Interviewer: The target is a thioredoxin domain-containing protein from Chitinophagia.

Target sequence: MKYLFAALLSFLFIAPINAQTTGDPSAPYLKDNKIPPFSITSVDGKEITNKQMPKYAFTCIIIFSPDCPHCEKEASDINKYAEKFKNVLFIWDSYRDMESIKKFAVKYNLVDKPNVIIGRDPNFTLPTFYRPRMTPFVALYQKGVLLKVYEQGADVFELIKIIEGK

Starting minibinder sequence: QENFDALQFELGLILAKIRQGQPPIPFSEDYYDEEQRQLLREMADLHRRFLAALASSDDPEAVRERFVPQAEAIYERMLRLQ

Here is the predicted structure of the unmutated complex.
């Protein structure tokens, strides 16, 4: 009788609660797997939209804050393995002030890279679409179709495995 | 690091909508504690009052000059709580 009663309690704990996400269930990206329209003021002062977006096999959108330790780790790891990411366009989007974004970009070697767009999103265009609850929020696309989202940062080795087709 | 990023994004989004003169985007309060909900409700109430003032005014820039600093003050107050 003890094991039967314990088994019922265990079944109640296991049932579909594990399907919950930590993100906002109303986030538009959950119903739209394409790269959204966006506008970023890059650290070099240029306005970058989808029309200026260079074509890469993968696009990795990263919503970040310059003073976020997990964002610094994400940038440090990507920079350490930069040779693995030559076929990836990185779009680093922040709502913060341009001075803080520039300091972050210099610190992590994100300036003047052909495969890196980093800048300010003053109108919250990407945060409106993704509704992030934590930074860094990472959205990985292949040929403009969403493959995966990391609501609390991406493991750099998992990213490498995906882009190498492993 | 917990839900502070989420609060900062939500208040920042509302501030941006006030600056643009645009209507609110719905959000769920379930993620936030009561102190955070009070900040969000204060900003959301300011946003509603801003839009009402904008709709009834012949001088939208004067309305922005009156409301945007108040929204900025709420945002700055949130930043100082951390």
């Amino acid at each position: 009788m003890k094991y039967l009663f314990a088994a019922l309690l265990s079944f109640l704990f296991i049932a579909p609660i594990n399907a919950q996400t930590t993100g906002d269930p109303s986030a538009p990206y959950l119903k739209d797997n394409k790269i959204p329209p966006f506008s970023i003021t890059s650290v070099d002062g240029k306005e970058i939209t989808n029309k200026q977006m260079p074509k890469y096999a993968f696009t990795c959108i990263i919503i970040f804050s310059p003073d976020c330790p997990h964002c610094e780790k994400e940038a440090s790891d990507i920079n350490k393995y930069a040779e693995k990411f030559k076929n990836v366009l990185f779009i680093w989007d922040s709502y913060r002030d341009m001075e803080s974004i520039k300091k972050f970009a210099v610190k992590y070697n994100l300036v003047d890279k052909p495969n890196v767009i980093i800048g300010r999103d003053p109108n919250f265009t990407l945060p409106t679409f993704y509704r992030p609850r934590m930074t860094p929020f990472v959205a990985l696309y292949q040929k403009g179709v969403l493959l995966k989202v990391y609501e609390q940062g991406a493991d750099v080795f998992e990213l490498i495995k995906i882009i190498e087709g492993k | 690091q917990e839900n502070f990023d989420a609060l900062q994004f939500e208040l920042g989004l509302i501030l941006a909508k006030i600056r643009q003169g645009q209507p609110p985007i719905p959000f769920s309060e379930d993620y936030y504690d009561e102190e955070q909900r009070q900040l969000l409700r204060e900003m959301a109430d300011l946003h509603r009052r801003f839009l009402a003032a904008l709709a009834s005014s012949d001088d939208p820039e004067a309305v922005r000059e009156r409301f945007v600093p108040q929204a900025e003050a709420i945002y700055e107050r949130m930043l100082r709580l951390q």

Designer: All structures and binding effects discussed here are computed predictions, not measurements.

Interviewer: What does p.Phe9Met do in the binder's first helix?

Designer: It scores level with the starting design, which remains the working design. Phe9 packs against the target's Ile63, Tyr95, Pro127, Pro132 and Thr135, while methionine loses Ile63 and Pro127. Binder residues Asp5 and Gln8 each lose a hydrogen bond, but binder Pro26 gains a backbone hydrogen bond to target Arg131. These changes may offset one another.

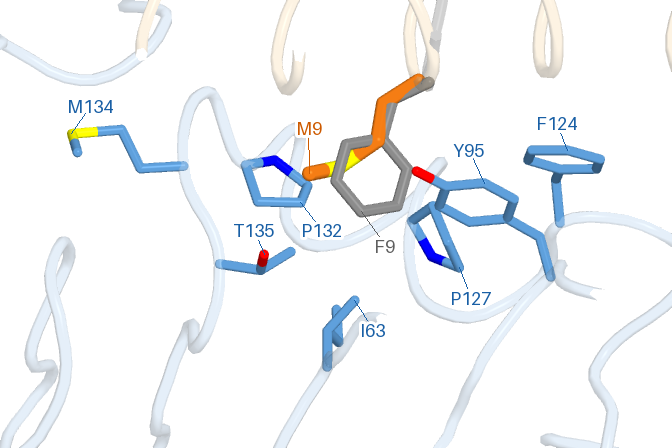
The p.Phe9Met site with target Ile63, Tyr95, Pro127, Pro132 and Thr135, showing the old side chain in gray, the new one in orange and target residues in blue. Each close-up shows one of several predicted models, with close polar atoms joined by dashes; a bond that most other predictions lack is treated as absent in the text.

Interviewer: How does p.Glu10Asn fare?

Designer: It is computed to be unfavorable. Binder Glu10 forms a salt bridge with target Arg131, and asparagine is both shorter and uncharged. The variant has no reliable predicted binding arrangement, so blaming the missing charge pair is an inference.

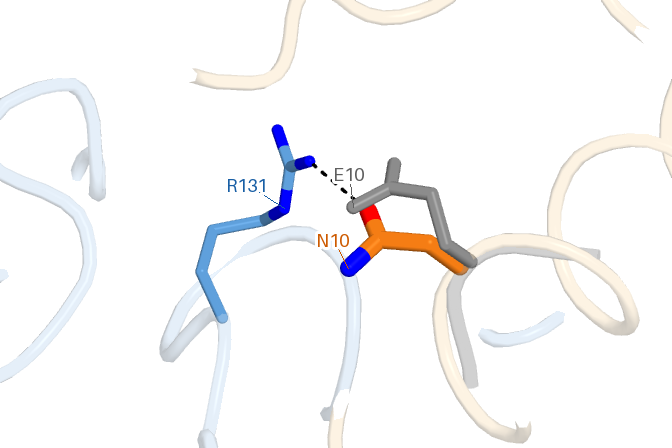
The p.Glu10Asn site with target Arg131.

Interviewer: And p.Phe9Trp?

Designer: It scores below the working design. The prediction cannot place this binder with confidence, so there are no new contacts to compare. Phenylalanine is already surrounded by target side chains, including Ile63, Tyr95 and Pro132. A site that accepts flexible methionine may lack room for tryptophan's rigid double ring.

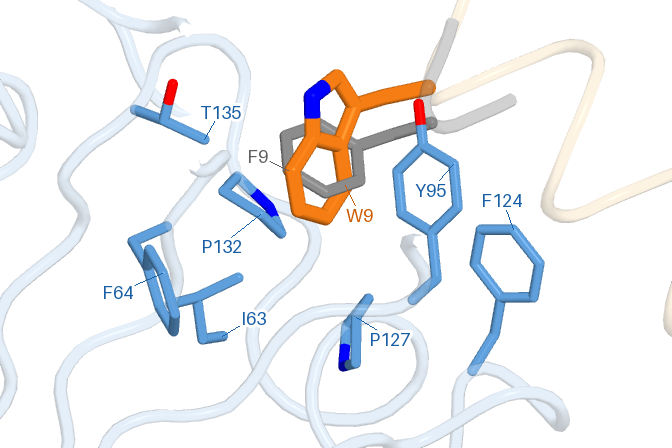
A close-up of p.Phe9Trp with target Ile63, Tyr95, Pro127, Pro132 and Thr135.

Interviewer: What happens with p.Leu13Trp?

Designer: The mutation is predicted to destabilize the complex. Leu13, a helical turn beyond Phe9, rests against target Phe124. With tryptophan, the binder's position becomes uncertain. Its bulk may keep the helix from settling against the target, even though the side chain is still hydrophobic.

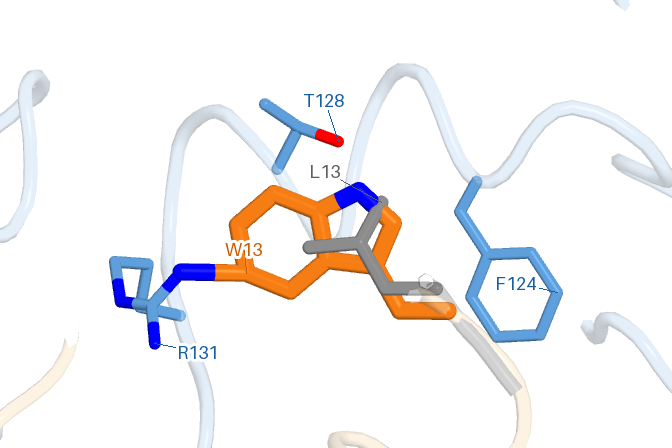
The p.Leu13Trp site with target Phe124, Thr128 and Arg131.

Interviewer: What about p.Ala6Glu?

Designer: That is computed to be unfavorable, and the working design stands. Binder Ala6 lies against target Arg133, close enough for their backbones to share a hydrogen bond. Glutamate might seem a natural partner for arginine, but no dependable model of the complex emerges. Such a close approach may require a small side chain.

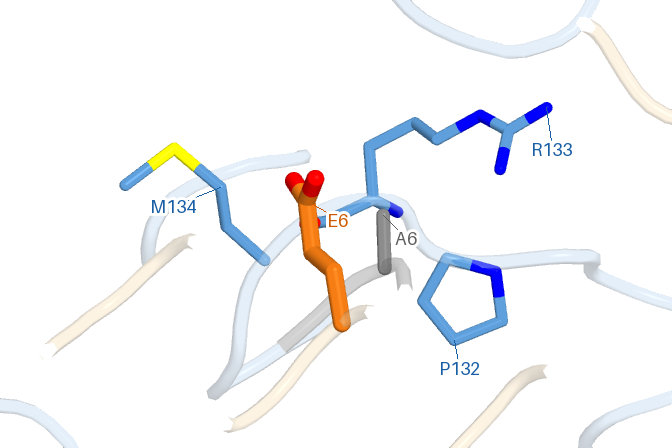
A close-up of p.Ala6Glu with target Pro132, Arg133 and Met134.

Interviewer: How does p.Leu13Ile compare?

Designer: It scores far above the starting design and becomes the working design. Where leucine packs only against target Phe124, isoleucine also meets Pro127, Thr128 and Arg131. Elsewhere on the binder, Ala16 reaches target Asn123, while Pro26 and Ser28 gain backbone hydrogen bonds to target Arg131 and Asp24, respectively. Binder Asp5 loses its contact with target Met134 and its bond to the Thr135 backbone. Isoleucine is the same size as leucine but branches nearer the backbone, a shape that may seat the helix better.

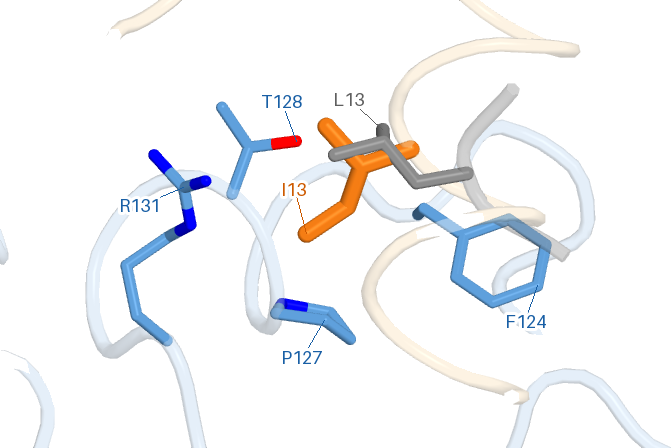
The p.Leu13Ile site with target Phe124, Pro127, Thr128 and Arg131.

Interviewer: With Ile13 in place, what does p.Gly12Val do?

Designer: It is predicted to destabilize the complex greatly. Gly12 only grazes target Phe124, whereas valine packs against both Phe124 and Tyr95, and binder Ala16 also reaches Phe124. However, binder Phe9 loses target Phe124, and binder Ile13 loses target Thr128 and Arg131. The added side chain may act as a wedge, making contacts at its neighbors' expense.

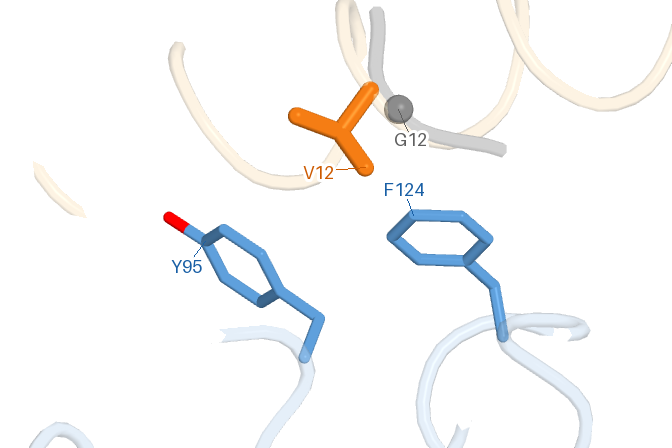
A close-up of p.Gly12Val with target Tyr95 and Phe124.

Interviewer: What comes of p.Phe27Ile, in the loop after that helix?

Designer: It is computed to be favorable and is carried forward alongside Ile13. Phe27 brushes the target's Asp24, Ser26 and Arg131, while isoleucine only skims Arg131, so direct contacts don't explain the gain. Binder Ala16 now packs against target Phe124, and binder Ile25 against target Arg131. In exchange, Ile13 loses Arg131 and binder Ser28 loses its bond to target Asp24. The smaller side chain may let the loop settle differently.

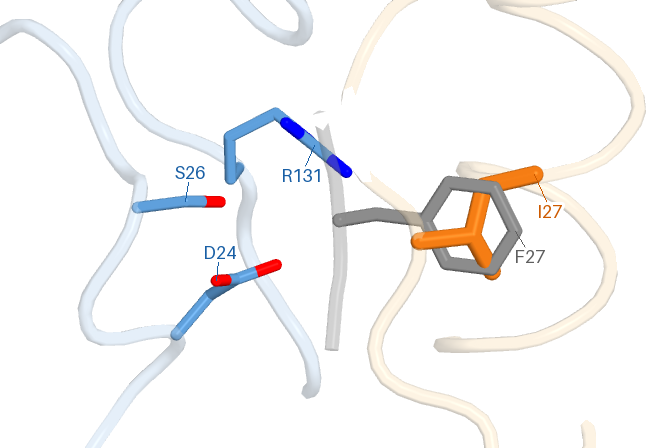
The p.Phe27Ile site with target Asp24, Ser26 and Arg131.

Interviewer: What is the effect of p.Gln8Glu?

Designer: It scores about even with the working design and is not kept. Binder Gln8 forms a hydrogen bond with target Tyr95, and glutamate preserves it while adding some packing against that residue. The side chains are similar in shape and both can accept a hydrogen bond, which may be why the charge matters little.

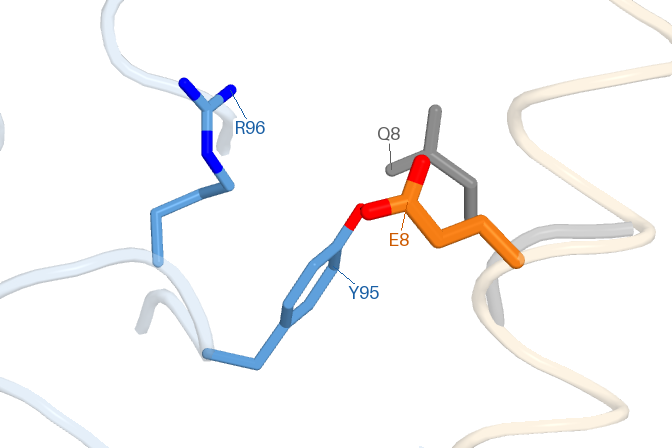
A close-up of p.Gln8Glu with target Tyr95 and Arg96.

Interviewer: And p.Ile13Leu, which restores the original residue?

Designer: It scores far below the working design. Leucine meets the same target residues as isoleucine here, Phe124, Pro127 and Thr128, and binder Glu2 even gains a contact with target Met134. The contacts therefore don't account for the drop. Still, the predictions strongly prefer isoleucine with either residue at binder position 27, which suggests that precise shape matters.

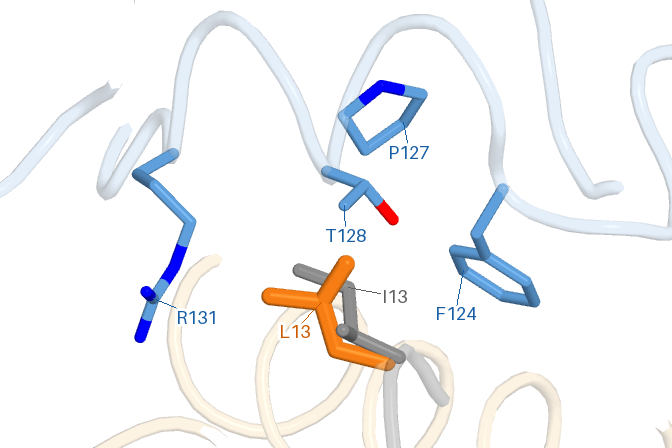
The p.Ile13Leu site with target Phe124, Pro127, Thr128 and Arg131.

Interviewer: How does p.Ile25Met turn out?

Designer: It is computed to be roughly neutral, so Ile25 stays. This binder loop residue leans against target Arg131. The longer methionine keeps that contact and extends to the target's Pro28 and Thr128. The extra reach brings no clear predicted benefit, perhaps because holding a flexible side chain still carries its own cost.

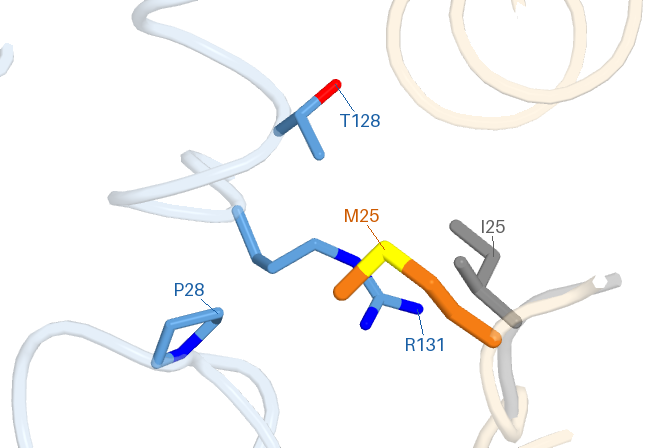
A close-up of p.Ile25Met with target Pro28, Thr128 and Arg131.

Interviewer: What about p.Gln20Glu, farther along the first helix?

Designer: It is computed to be strongly unfavorable. Both residues make only glancing contact with target Asn123. Binder Gln8 gains packing against target Tyr95, but binder Ala16 loses target Phe124 and binder Ile25 loses target Arg131. The new negative charge may shift how the binder sits, though the local contacts offer no clear reason for so large an effect.

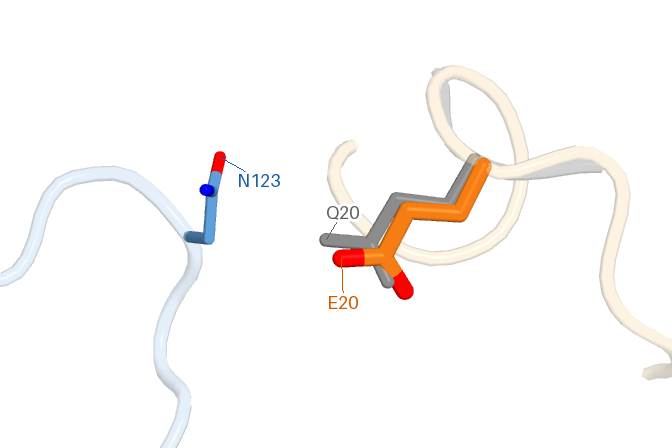
The p.Gln20Glu site with target Asn123.

Interviewer: What does p.Tyr31Asp do?

Designer: The variant scores below the working design. Tyr31, in the binder's loop, packs against target Arg133. Aspartate replaces that packing with a salt bridge, and binder Ala16 loses target Phe124. An exposed charge pair competes with water, so it may be worth less than a broad ring lying against the arginine.

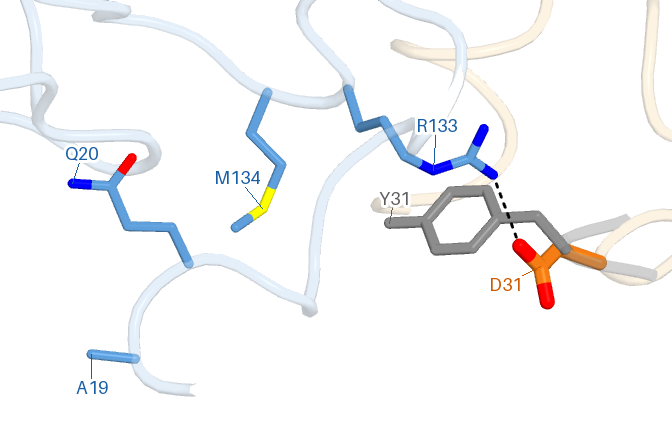
A close-up of p.Tyr31Asp with the target's Ala19, Gln20, Arg133 and Met134.

Interviewer: And p.Glu10Gln?

Designer: It is predicted to destabilize the complex. Glutamine keeps glutamate's length and removes a like-charge encounter with target Asp24, but the salt bridge to target Arg131 becomes an ordinary hydrogen bond. Together with the asparagine variant, this suggests that attraction to Arg131 outweighs repulsion from Asp24.

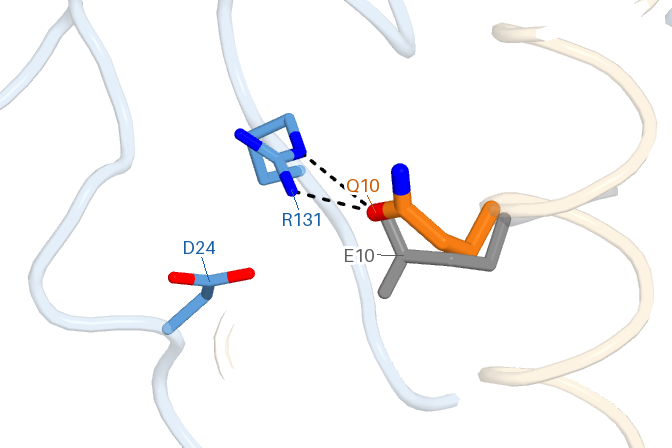
The p.Glu10Gln site with target Asp24 and Arg131.

Interviewer: How does p.Ile13Thr fare?

Designer: It is computed to be highly unfavorable. Threonine retains target Thr128 but loses Phe124 and Pro127. Binder Ala16 also loses Phe124, although binder Gln8 gains packing against target Tyr95. Threonine branches where isoleucine does but is smaller and polar. Taken with leucine and tryptophan, it suggests that this site needs isoleucine's size, shape and nonpolar surface together.

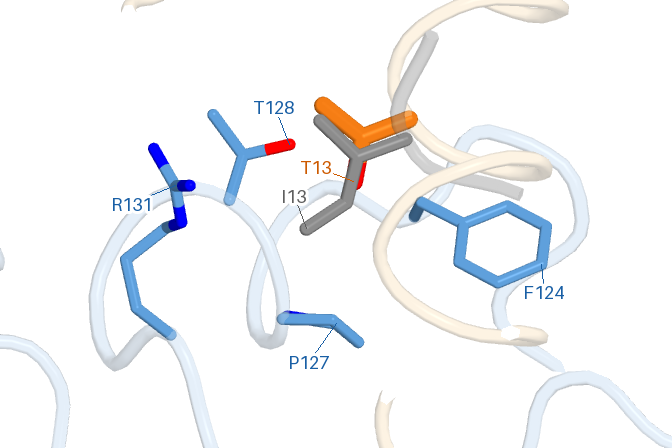
A close-up of p.Ile13Thr with target Phe124, Pro127, Thr128 and Arg131.

Interviewer: What happens with p.Asp5Glu?

Designer: It scores above the working design and is kept. By this stage, Asp5, near the start of the binder's first helix, makes only faint contact with target Arg133, Met134 and Thr135. Glutamate packs against Met134 and Thr135 and forms hydrogen bonds with both the backbone and side chain of Thr135. With the charge unchanged, its extra carbon probably supplies the reach to recover the kind of contacts aspartate makes in the starting design.

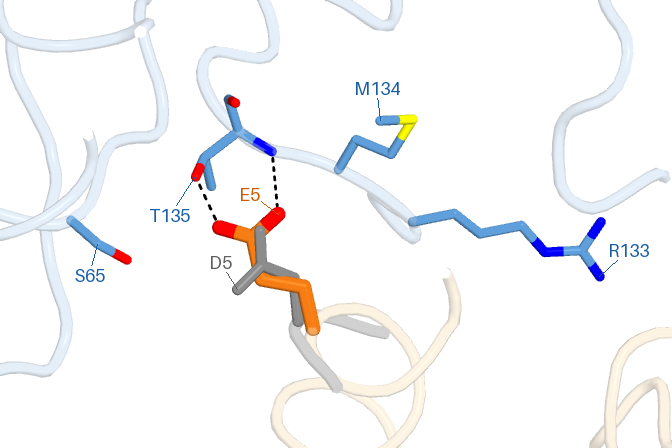
The p.Asp5Glu site with target Ser65, Arg133, Met134 and Thr135.

Interviewer: Which design comes out best overall?

Designer: The one carrying p.Asp5Glu + p.Leu13Ile + p.Phe27Ile. It scores far above the starting design, and its interface is predicted with confidence.

Final sequence: QENFEALQFELGIILAKIRQGQPPIPISEDYYDEEQRQLLREMADLHRRFLAALASSDDPEAVRERFVPQAEAIYERMLRLQ

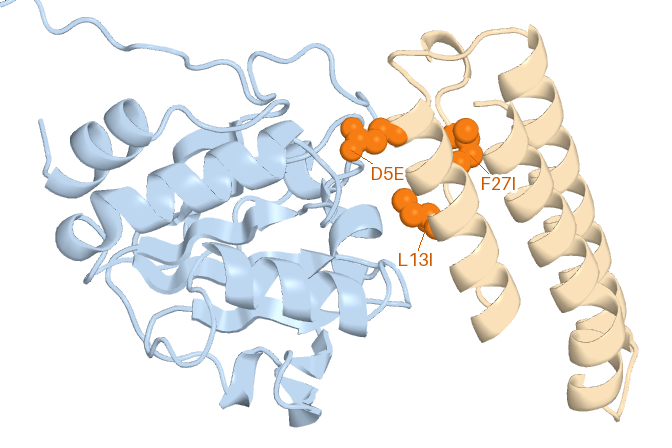
The whole final complex, with the target in pale blue, the binder in pale orange and the side chains that differ from the start as orange spheres.

Interviewer: So what does this target want from a binder?

Designer: The predictions favor a helix with a closely fitted hydrophobic center. Binder Phe9 sits among the target's Ile63, Tyr95, Phe124, Pro127, Pro132 and Thr135, with methionine a tolerated substitute. Binder position 13 strongly favors isoleucine, against target Phe124, Pro127 and Thr128. Small residues appear to suit binder positions 6 and 12, with Ala6 bonding to the backbone of target Arg133.

Around that center, they favor binder Glu5 reaching target Thr135 and binder Glu10 pairing with target Arg131. Binder Ala16 and neutral Gln20 rest against target Asn123. In the binder's loop, Ile25 and the Pro26 backbone engage Arg131, Tyr31 covers Arg133, and isoleucine is preferred to phenylalanine at 27.

They argue against tryptophan at binder positions 9 or 13, leucine or threonine at 13, valine at 12, a neutral amide at 10, and the acidic replacements at 6, 20 and 31. An added contact or salt bridge is no guarantee of better predicted binding, particularly when neighboring residues lose their own packing.